# Designing a nanobody against Clostridium FliT

The target is the flagellar protein FliT from Clostridium, or possibly one domain of it: MNELRESLVKFNKLTLKIINNIKEGNIDSIDSLMDDRQEIINLIESIDYSKEEFIEICTELKIIENNNELEKMIKNKKEELRNEIGELKVTRKANSGYNHRNSNGLIFSKKI

The starting nanobody, numbered sequentially rather than by an antibody scheme: QVQLVETGGGLVQAGGSLRLSCVASGGTSSIENMGWFRQAPGKERDFVAGIKWSDGSPYYQDSVKGRFTISRDNAKNTVYLQMNSLKPEDTAVYYCKARLKFGGSSSPPPHVWGRGTLVTVSS

Structure prediction before any mutation:
């Protein structure tokens, strides 16, 4: 069995799983799944694969399209959270003395 | 398109140290990972170390952990491999590799290799 293909299949399955979790509003596991996805990226980068084989498998599995969709969804979700935080800051400015820690990084944090 | 140039190879006695450098040029904003592979005479090319470009997180083949350190200098678009406690079995041509961001417009193939730099460790 081809090690590159196995790794790209796993990468793509995690990409699709994260996409589905975001669509369903299931955000609790997203950071963990993103960490798992990064570990597979590191594994792929330890393989001496040919450019042609990589492109062929990525095209077959639509990896680039799925990755682009995930990146768009993460960008949109981060924008929503930033807007929500901005609204809380306006309310907190009026209420003085309140201190919130920014924890939205945990949802999409990957060891920032 | 991204180009990689390795320097720092040479002849060193066992137990010695060398520092390899790999300078990236061209569309370097698309780089997501960089790393080192090596190929000994008559053997397949093997992974040595890699680094996530965005945060500098390193990862290593088990056989080099504790002896080799990968690091980066973003301002110079350079990755380094510090090799300590060198052994004759570390003798190889060392290649720099960069992996490029998925789906970039007009993107070249997903990775780029340097020409390599020879490291010879004598006993």
């Amino acid at each position: 069995m081809n090690e590159l293909r196995e790794s790209l299949v796993k990468f793509n399955k995690l990409t699709l799983k994260i996409i589905n979790n975001i669509k369903e509003g299931n955000i609790d596991s997203i950071d963990s799944l993103m960490d798992d996805r990064q570990e597979i990226i590191n594994l792929i980068e330890s393989i001496d694969y040919s450019k042609e084989e990589f492109i062929e498998i990525c095209t077959e599995l639509k990896i680039i399209e799925n990755n682009n969709e995930l990146e768009k969804m993460i960008k949109n979700k981060k924008e929503e959270l930033r807007n929500e935080i901005g609204e809380l800051k306006v309310t907190r400015k009026a209420n003085s003395g309140y201190n919130h820690r920014n924890s939205n990084g945990l949802i999409f944090s990957k060891k920032i | 398109q991204v180009q990689l140039v390795e320097t720092g190879g040479g002849l060193v006695q066992a137990g010695g140290s060398l520092r390899l450098s790999c300078v990236a040029s061209g569309g370097t904003s698309s780089i997501e990972n960089m790393g080192w592979f090596r190929q000994a005479p008559g053997k397949e090319r093997d992974f040595v170390a890699g680094i996530k470009w965005s945060d500098g997180s390193p990862y290593y083949q088990d056989s080099v952990k504790g002896r080799f350190t990968i690091s980066r200098d973003n301002a110079k678009n350079t990755v380094y491999l510090q090799m300590n406690s060198l052994k004759p079995e570390d003798t190889a041509v060392y290649y720099c590799k960069a992996r490029l961001k998925f789906g970039g417009s007009s993107s070249p193939p997903p990775h780029v290799w340097g020409r390599g730099t020879l490291v010879t460790v004598s006993s």

All structures and outcomes here come from computational predictions of the binding interface, not from measurements.

## CDR1 and CDR3 around target E45

The first design makes the edits E32R+R99S, in CDR1 and CDR3, and comes out behind the starting nanobody in the prediction. Originally, binder R99 lies against target E45 and forms a salt bridge with it, while binder E32 sits near the similarly charged target E71. Reversing that charge looks helpful on paper, but the edited nanobody has no reliable pose from which to read contacts. The start remains the baseline, the best design so far.

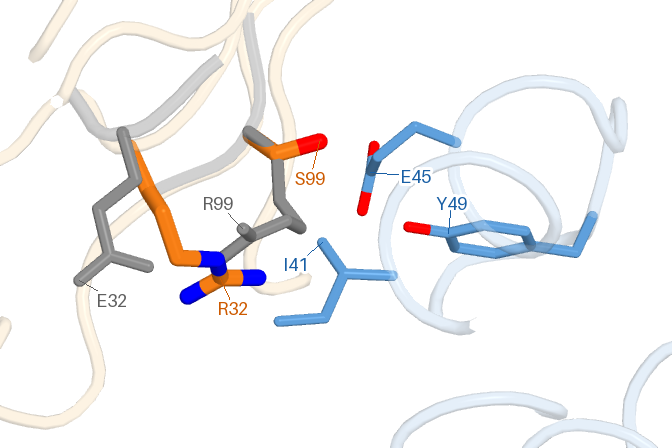
E32R+R99S laid onto the earlier pose, with old side chains in gray, new ones in orange, and target I41, E45 and Y49 in blue. Only one of the repeated predictions is pictured each time, with dashes for its possible hydrogen bonds; some don't hold up in repeat predictions, and the text doesn't count them.

At the same positions, E32N+R99K comes out far behind. Asparagine removes the negative charge near target E71, and lysine keeps a positive charge available for target E45. Even so, the nanobody cannot be placed with confidence, which suggests that charge alone is a poor guide to this pair.

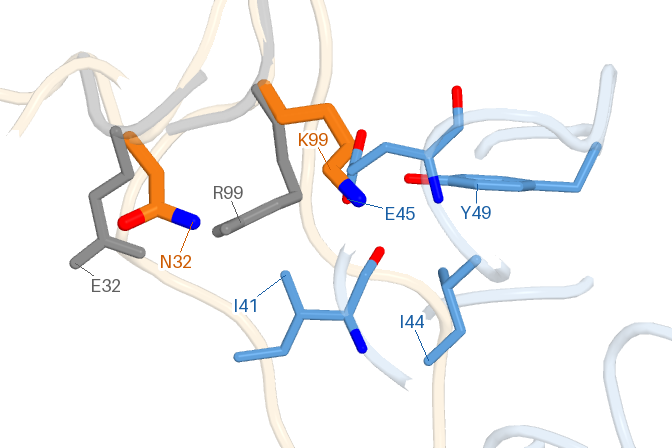
E32N+R99K superimposed on the earlier pose, with target I41, I44, E45 and Y49.

With R99S+K101L, both in CDR3, the design comes out ahead in the prediction. Binder S99 replaces the salt bridge to target E45 with a hydrogen bond. Binder K101 had no consistent partner, whereas L101 rests on target F54, a natural match between nonpolar side chains. Elsewhere, binder P110 gains contact with target Y49, and binder E32 is no longer close to target E71.

Since R99S also appears in a losing design, the leucine is a plausible source of the gain, though neither edit is tested alone. Both carry forward into the new baseline.

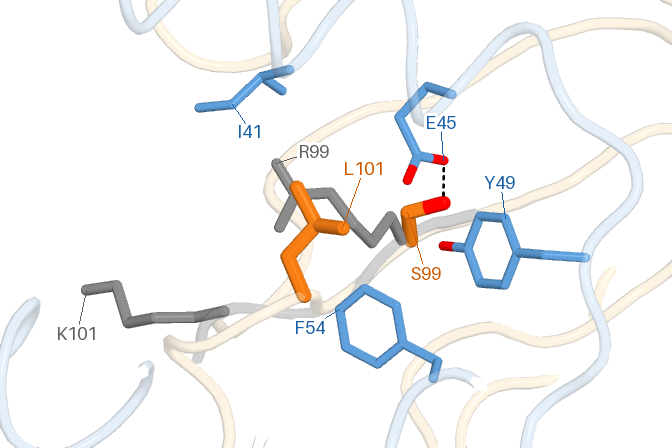
R99S+K101L beside target I41, E45, Y49 and F54.

## The target helix from Q38 to E45

N33S+Y59F, spanning CDR1 and CDR2, falls far behind this baseline. Before the edits, binder N33 touches target E45, and binder Y59 lies across target N42 and E45. Afterward, no dependable pose emerges. Shortening the asparagine or removing the tyrosine hydroxyl may spoil the fit to this polar surface, but the two effects cannot be separated.

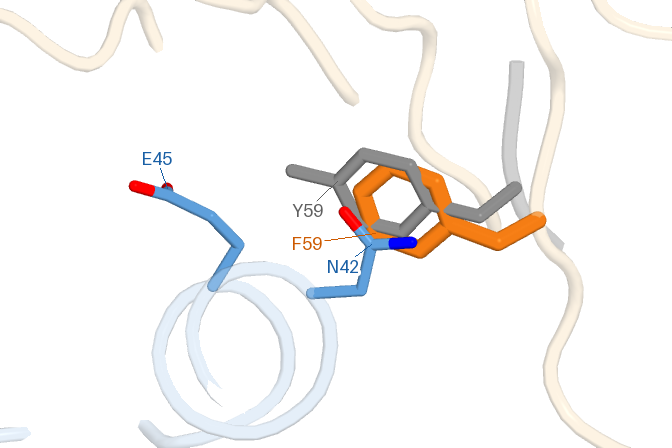
Y59F next to target N42 and E45.

The prediction puts K52R+L101P behind the baseline. In CDR2, binder R52 keeps the lysine's contact with target Q38 and adds a hydrogen bond, but it also brings its positive charge near target K110. In CDR3, P101 gives up the leucine's contact with target F54, and binder P110 loses target I55. Repulsion and lost nonpolar packing probably outweigh the added bond.

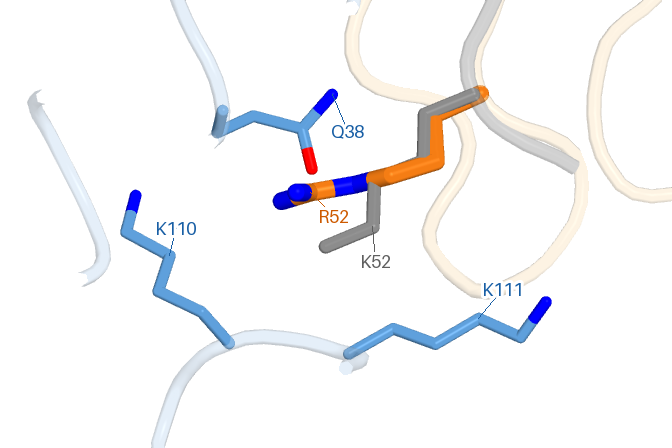
K52R with target Q38, K110 and K111.

For N33Q+S57N, the result is far behind. Glutamine keeps the amide of binder N33, which touches target E45, but extends it by a carbon. Binder S57, in CDR2, has no stable contact to lose. The new complex is too uncertain to interpret, and the old contacts do not explain so large a setback.

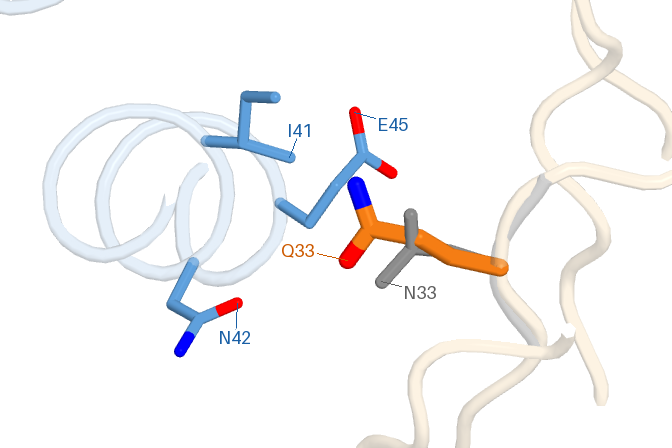
N33Q placed on the earlier pose, near target I41, N42 and E45.

N33R+K52N comes out ahead in the prediction. Where binder N33 touched only target E45, R33 lies against I41 and E45 and hydrogen-bonds to N42 and the backbone of I112. Arginine suits such a mixed site because its long stem can pack while its tip donates hydrogen bonds.

Binder N52, meanwhile, trades the lysine's packing against target Q38 for a hydrogen bond. Being neutral, it does so without the charge conflict that R52 had with target K110. Either edit may contribute, and both join R99S+K101L in the baseline.

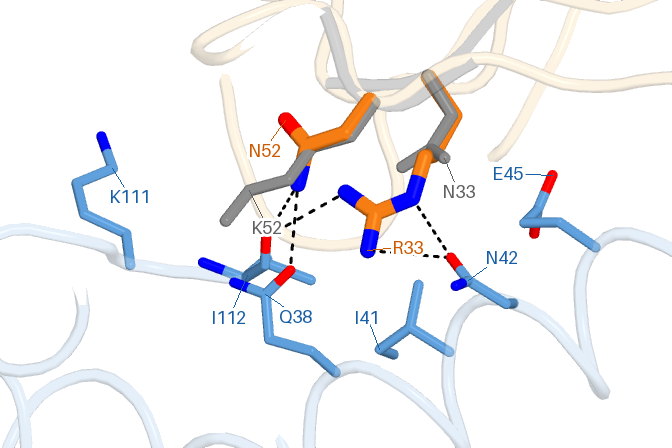
N33R+K52N among target Q38, I41, N42, E45, K111 and I112.

Y59D+S99D lands far behind the updated baseline. Binder Y59 had covered target N42 and E45, and binder S99 had hydrogen-bonded to E45. The edits would put negative charge at both positions beside that glutamate and also remove an aromatic ring. Repulsion is a reasonable inference, although there is no trustworthy pose to confirm it.

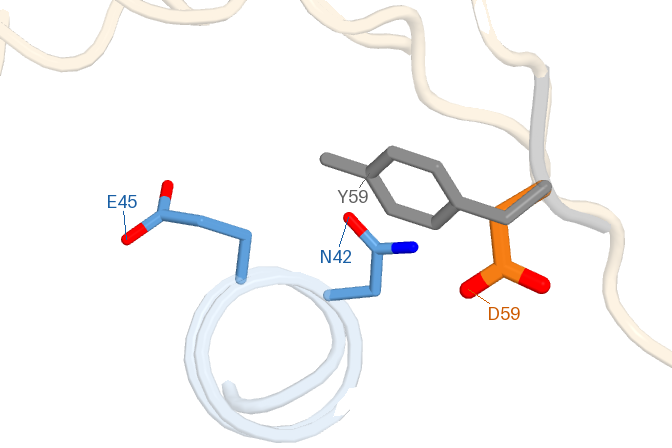
Y59D overlaid on the earlier pose, with target N42 and E45.

## The patch around target F54 and the CDR2 contacts

The CDR3 design F102Y+P110A comes out far behind in the prediction. In the baseline, binder F102 nestles among target F11, F54, C58, I63, I64, N67 and I112, a mostly hydrophobic pocket. Y102 keeps only F54. Binder P110 rests on target K51, F54 and I55, whereas A110 makes no lasting contact.

New contacts appear, with binder S99 against target E45, binder P108 against target I55 and binder P109 against target F54, but they do not make up the loss. The loop seems to rearrange, perhaps because the pocket accommodates a hydroxyl poorly, or because the proline helped hold its shape.

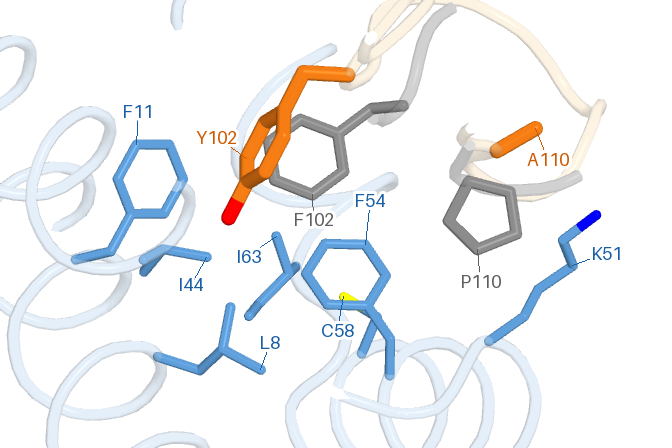
F102Y+P110A with target residues including F11, K51, F54, C58 and I63.

In CDR2, D55E+Y59K ends up far behind. Binder D55 forms a salt bridge with target K110 in the baseline, and glutamate would keep the charge while changing its reach. Lysine at binder position 59 might attract target E45, but it lacks the flat ring that lay over N42 and E45. With no convincing placement of the nanobody, either edit could be responsible.

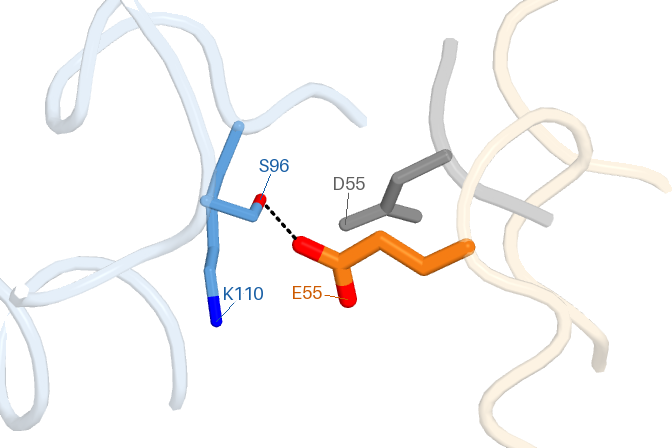
D55E near target S96 and K110.

L101I+F102V leaves the design far behind the baseline. Binder L101 had been touching target I41 and F54, next to binder F102 in its pocket. Both replacements are hydrophobic, yet the prediction settles on no clear pose. Shape and reach probably matter, since both branch close to the backbone and valine is much smaller than phenylalanine.

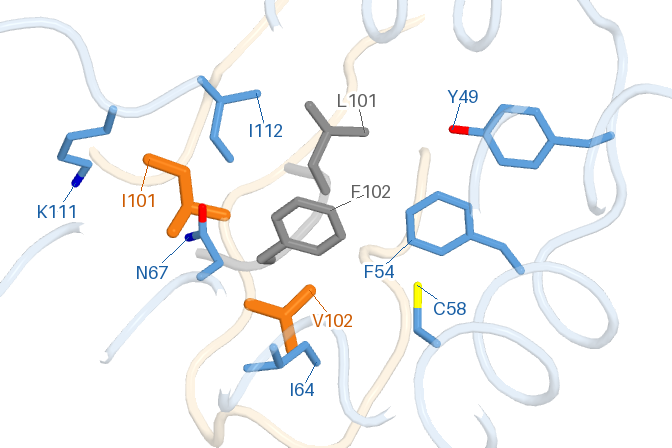
L101I+F102V laid onto the earlier pose, with target residues including F54, C58, I64, N67 and I112.

## Polar and nonpolar contacts across the interface

E32V+K97Y comes out far behind in the prediction. Binder E32 only grazes target I112, while K97, at the base of CDR3, forms a salt bridge with target E45. Tyrosine cannot supply that charge, which offers one explanation, though the new pose is unreliable. Every design that edits E32 has also lost, so its slight contact does not prove it dispensable.

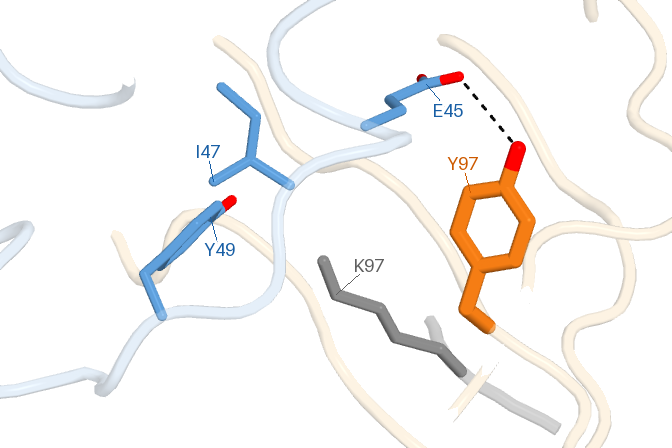
K97Y beside target E45, I47 and Y49.

The design carrying Y59F+F102A is predicted far behind the baseline. Alanine removes the binder ring that filled the pocket around target F11, F54 and I64, and Y59F strips the hydroxyl from the residue covering target N42 and E45. No credible complex results. An emptied pocket is a likely cost, but Y59F has appeared in another large loss and may share the blame.

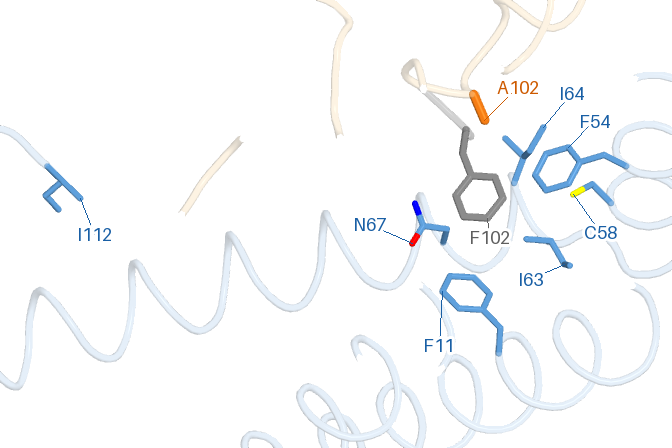
F102A surrounded by target F11, F54, C58, I63, I64, N67 and I112.

With R33N+H111F, the design comes out behind. Restoring asparagine at binder position 33 keeps the contact with target E45 but forfeits I41 and the hydrogen bonds to N42 and I112. In CDR3, F111 retains the histidine's contacts with target Y49 and K51, adding S50 and a backbone hydrogen bond to K51.

Elsewhere, binder framework residue R45 stops packing against target D48, and binder F102 loses target C58. The gains at position 111 apparently fail to cover these losses, which supports a role for R33 without isolating it.

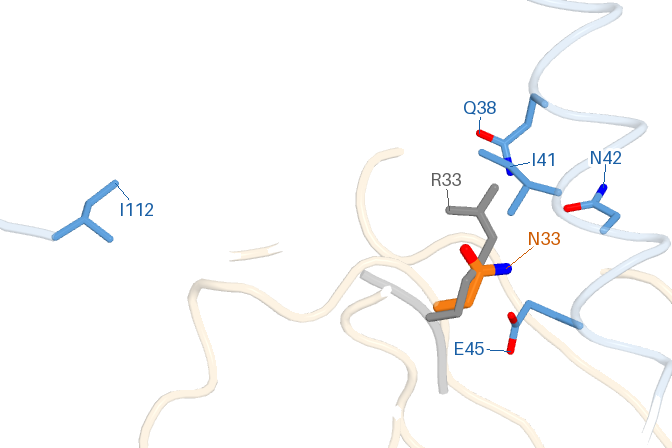
R33N with target Q38, I41, N42, E45 and I112.

## Binder position 99 and the surface around target E45

Y59W+S99F finishes far behind in the prediction. Both edits enlarge binder residues that meet target E45, and phenylalanine cannot make the serine's side-chain hydrogen bond. Crowding near target N42 and E45 is plausible, but the modelled complex is too uncertain to show it.

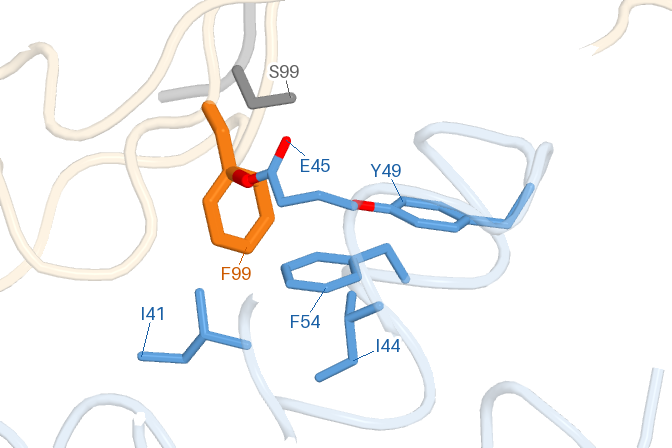
S99F among target I41, I44, E45, Y49 and F54.

The combination D55S+S99F also comes out far behind. Here the contacts can be read: binder F99 presses against target I41, E45 and F54 in place of the hydrogen bond to E45, while binder S55 loses the aspartate's packing and salt bridge with target K110. The extra nonpolar contact seems a poor exchange for those polar interactions, perhaps partly because it sets a ring against a charged glutamate.

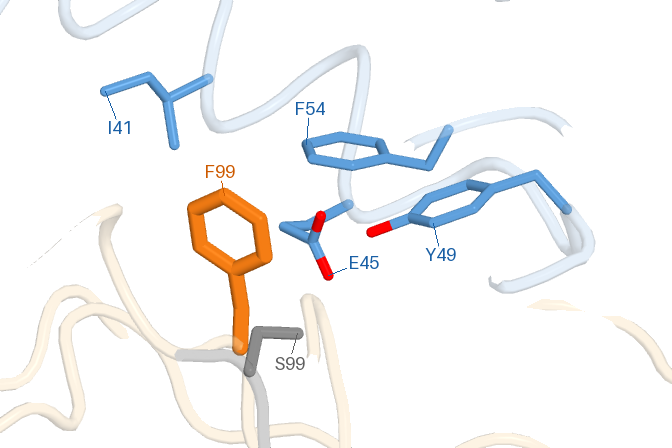
S99F alongside target I41, E45, Y49 and F54.

The prediction places K97G+S99G far behind the baseline. Glycines remove both the salt bridge from binder K97 and the hydrogen bond from binder S99 to target E45. They may also make CDR3 more flexible. Either effect could explain why no well-defined pose is found.

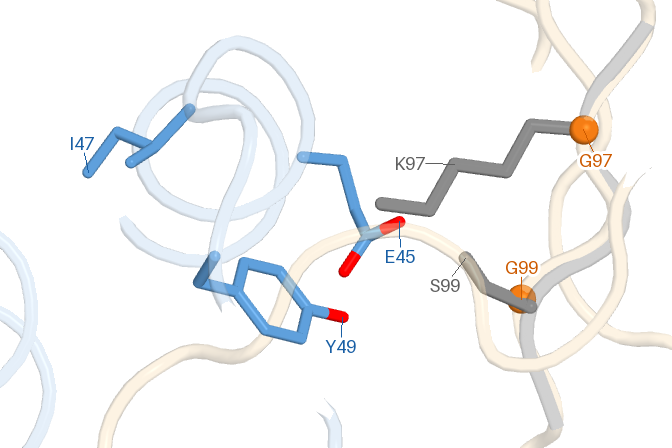
K97G+S99G superimposed on the earlier pose, with target E45, I47 and Y49.

Y59L+S99L comes out far behind in the prediction. Binder Y59 against target N42 and E45, and binder S99 bonded to E45, both give way to purely nonpolar side chains. The new contacts cannot be read reliably, but the loss fits the idea that this surface favors well-fitted residues with polar groups.

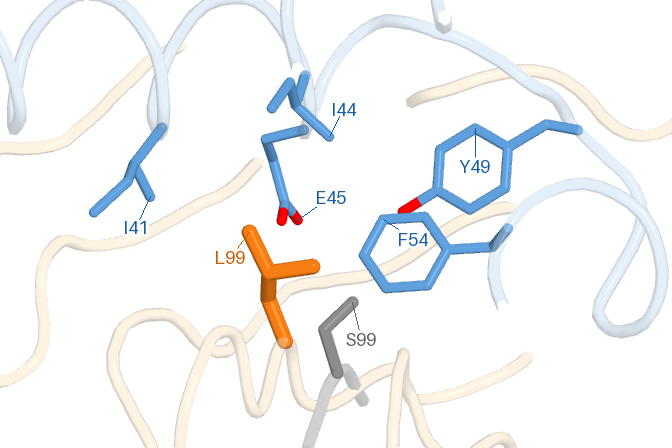
S99L near target I41, I44, E45, Y49 and F54.

## What FliT wants from a binder

The best design overall carries N33R+K52N+R99S+K101L. It comes out far ahead of the start in the prediction, and its interface is modelled with confidence.

Its sequence is: QVQLVETGGGLVQAGGSLRLSCVASGGTSSIERMGWFRQAPGKERDFVAGINWSDGSPYYQDSVKGRFTISRDNAKNTVYLQMNSLKPEDTAVYYCKASLLFGGSSSPPPHVWGRGTLVTVSS

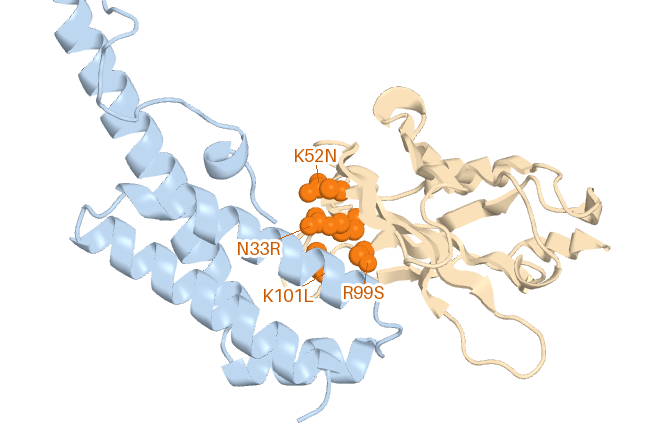
The whole final complex, with the target in pale blue, the binder in pale orange and the side chains of N33R+K52N+R99S+K101L as orange spheres.

The predictions favor a CDR3 that fits closely over the hydrophobic region around target F54, with phenylalanine at binder position 102 filling the pocket, leucine at 101 beside it and proline at 110 along the helix. Binder H111 meets target Y49 and K51. Framework residues F37, R45 and F47 cover target S46 to D48, although no edit tests them.

Around target E45, the favored binder residues are a positive K97, a small hydrogen-bonding S99, an aromatic Y59 and a long R33 that both packs and donates hydrogen bonds. In CDR2, neutral N52 suits target Q38, and acidic D55 pairs with target K110.

The predictions argue against shrinking binder F102 or giving it a hydroxyl, putting proline at 101, adding negative charge near target E45 and bringing positive charge close to target K110. Designs with glycine or a bulky nonpolar residue at binder position 99 fall behind, as do all that replace Y59 or E32. Because every design changes two residues at once, these preferences are inferred from combinations, and any gain in affinity remains a prediction.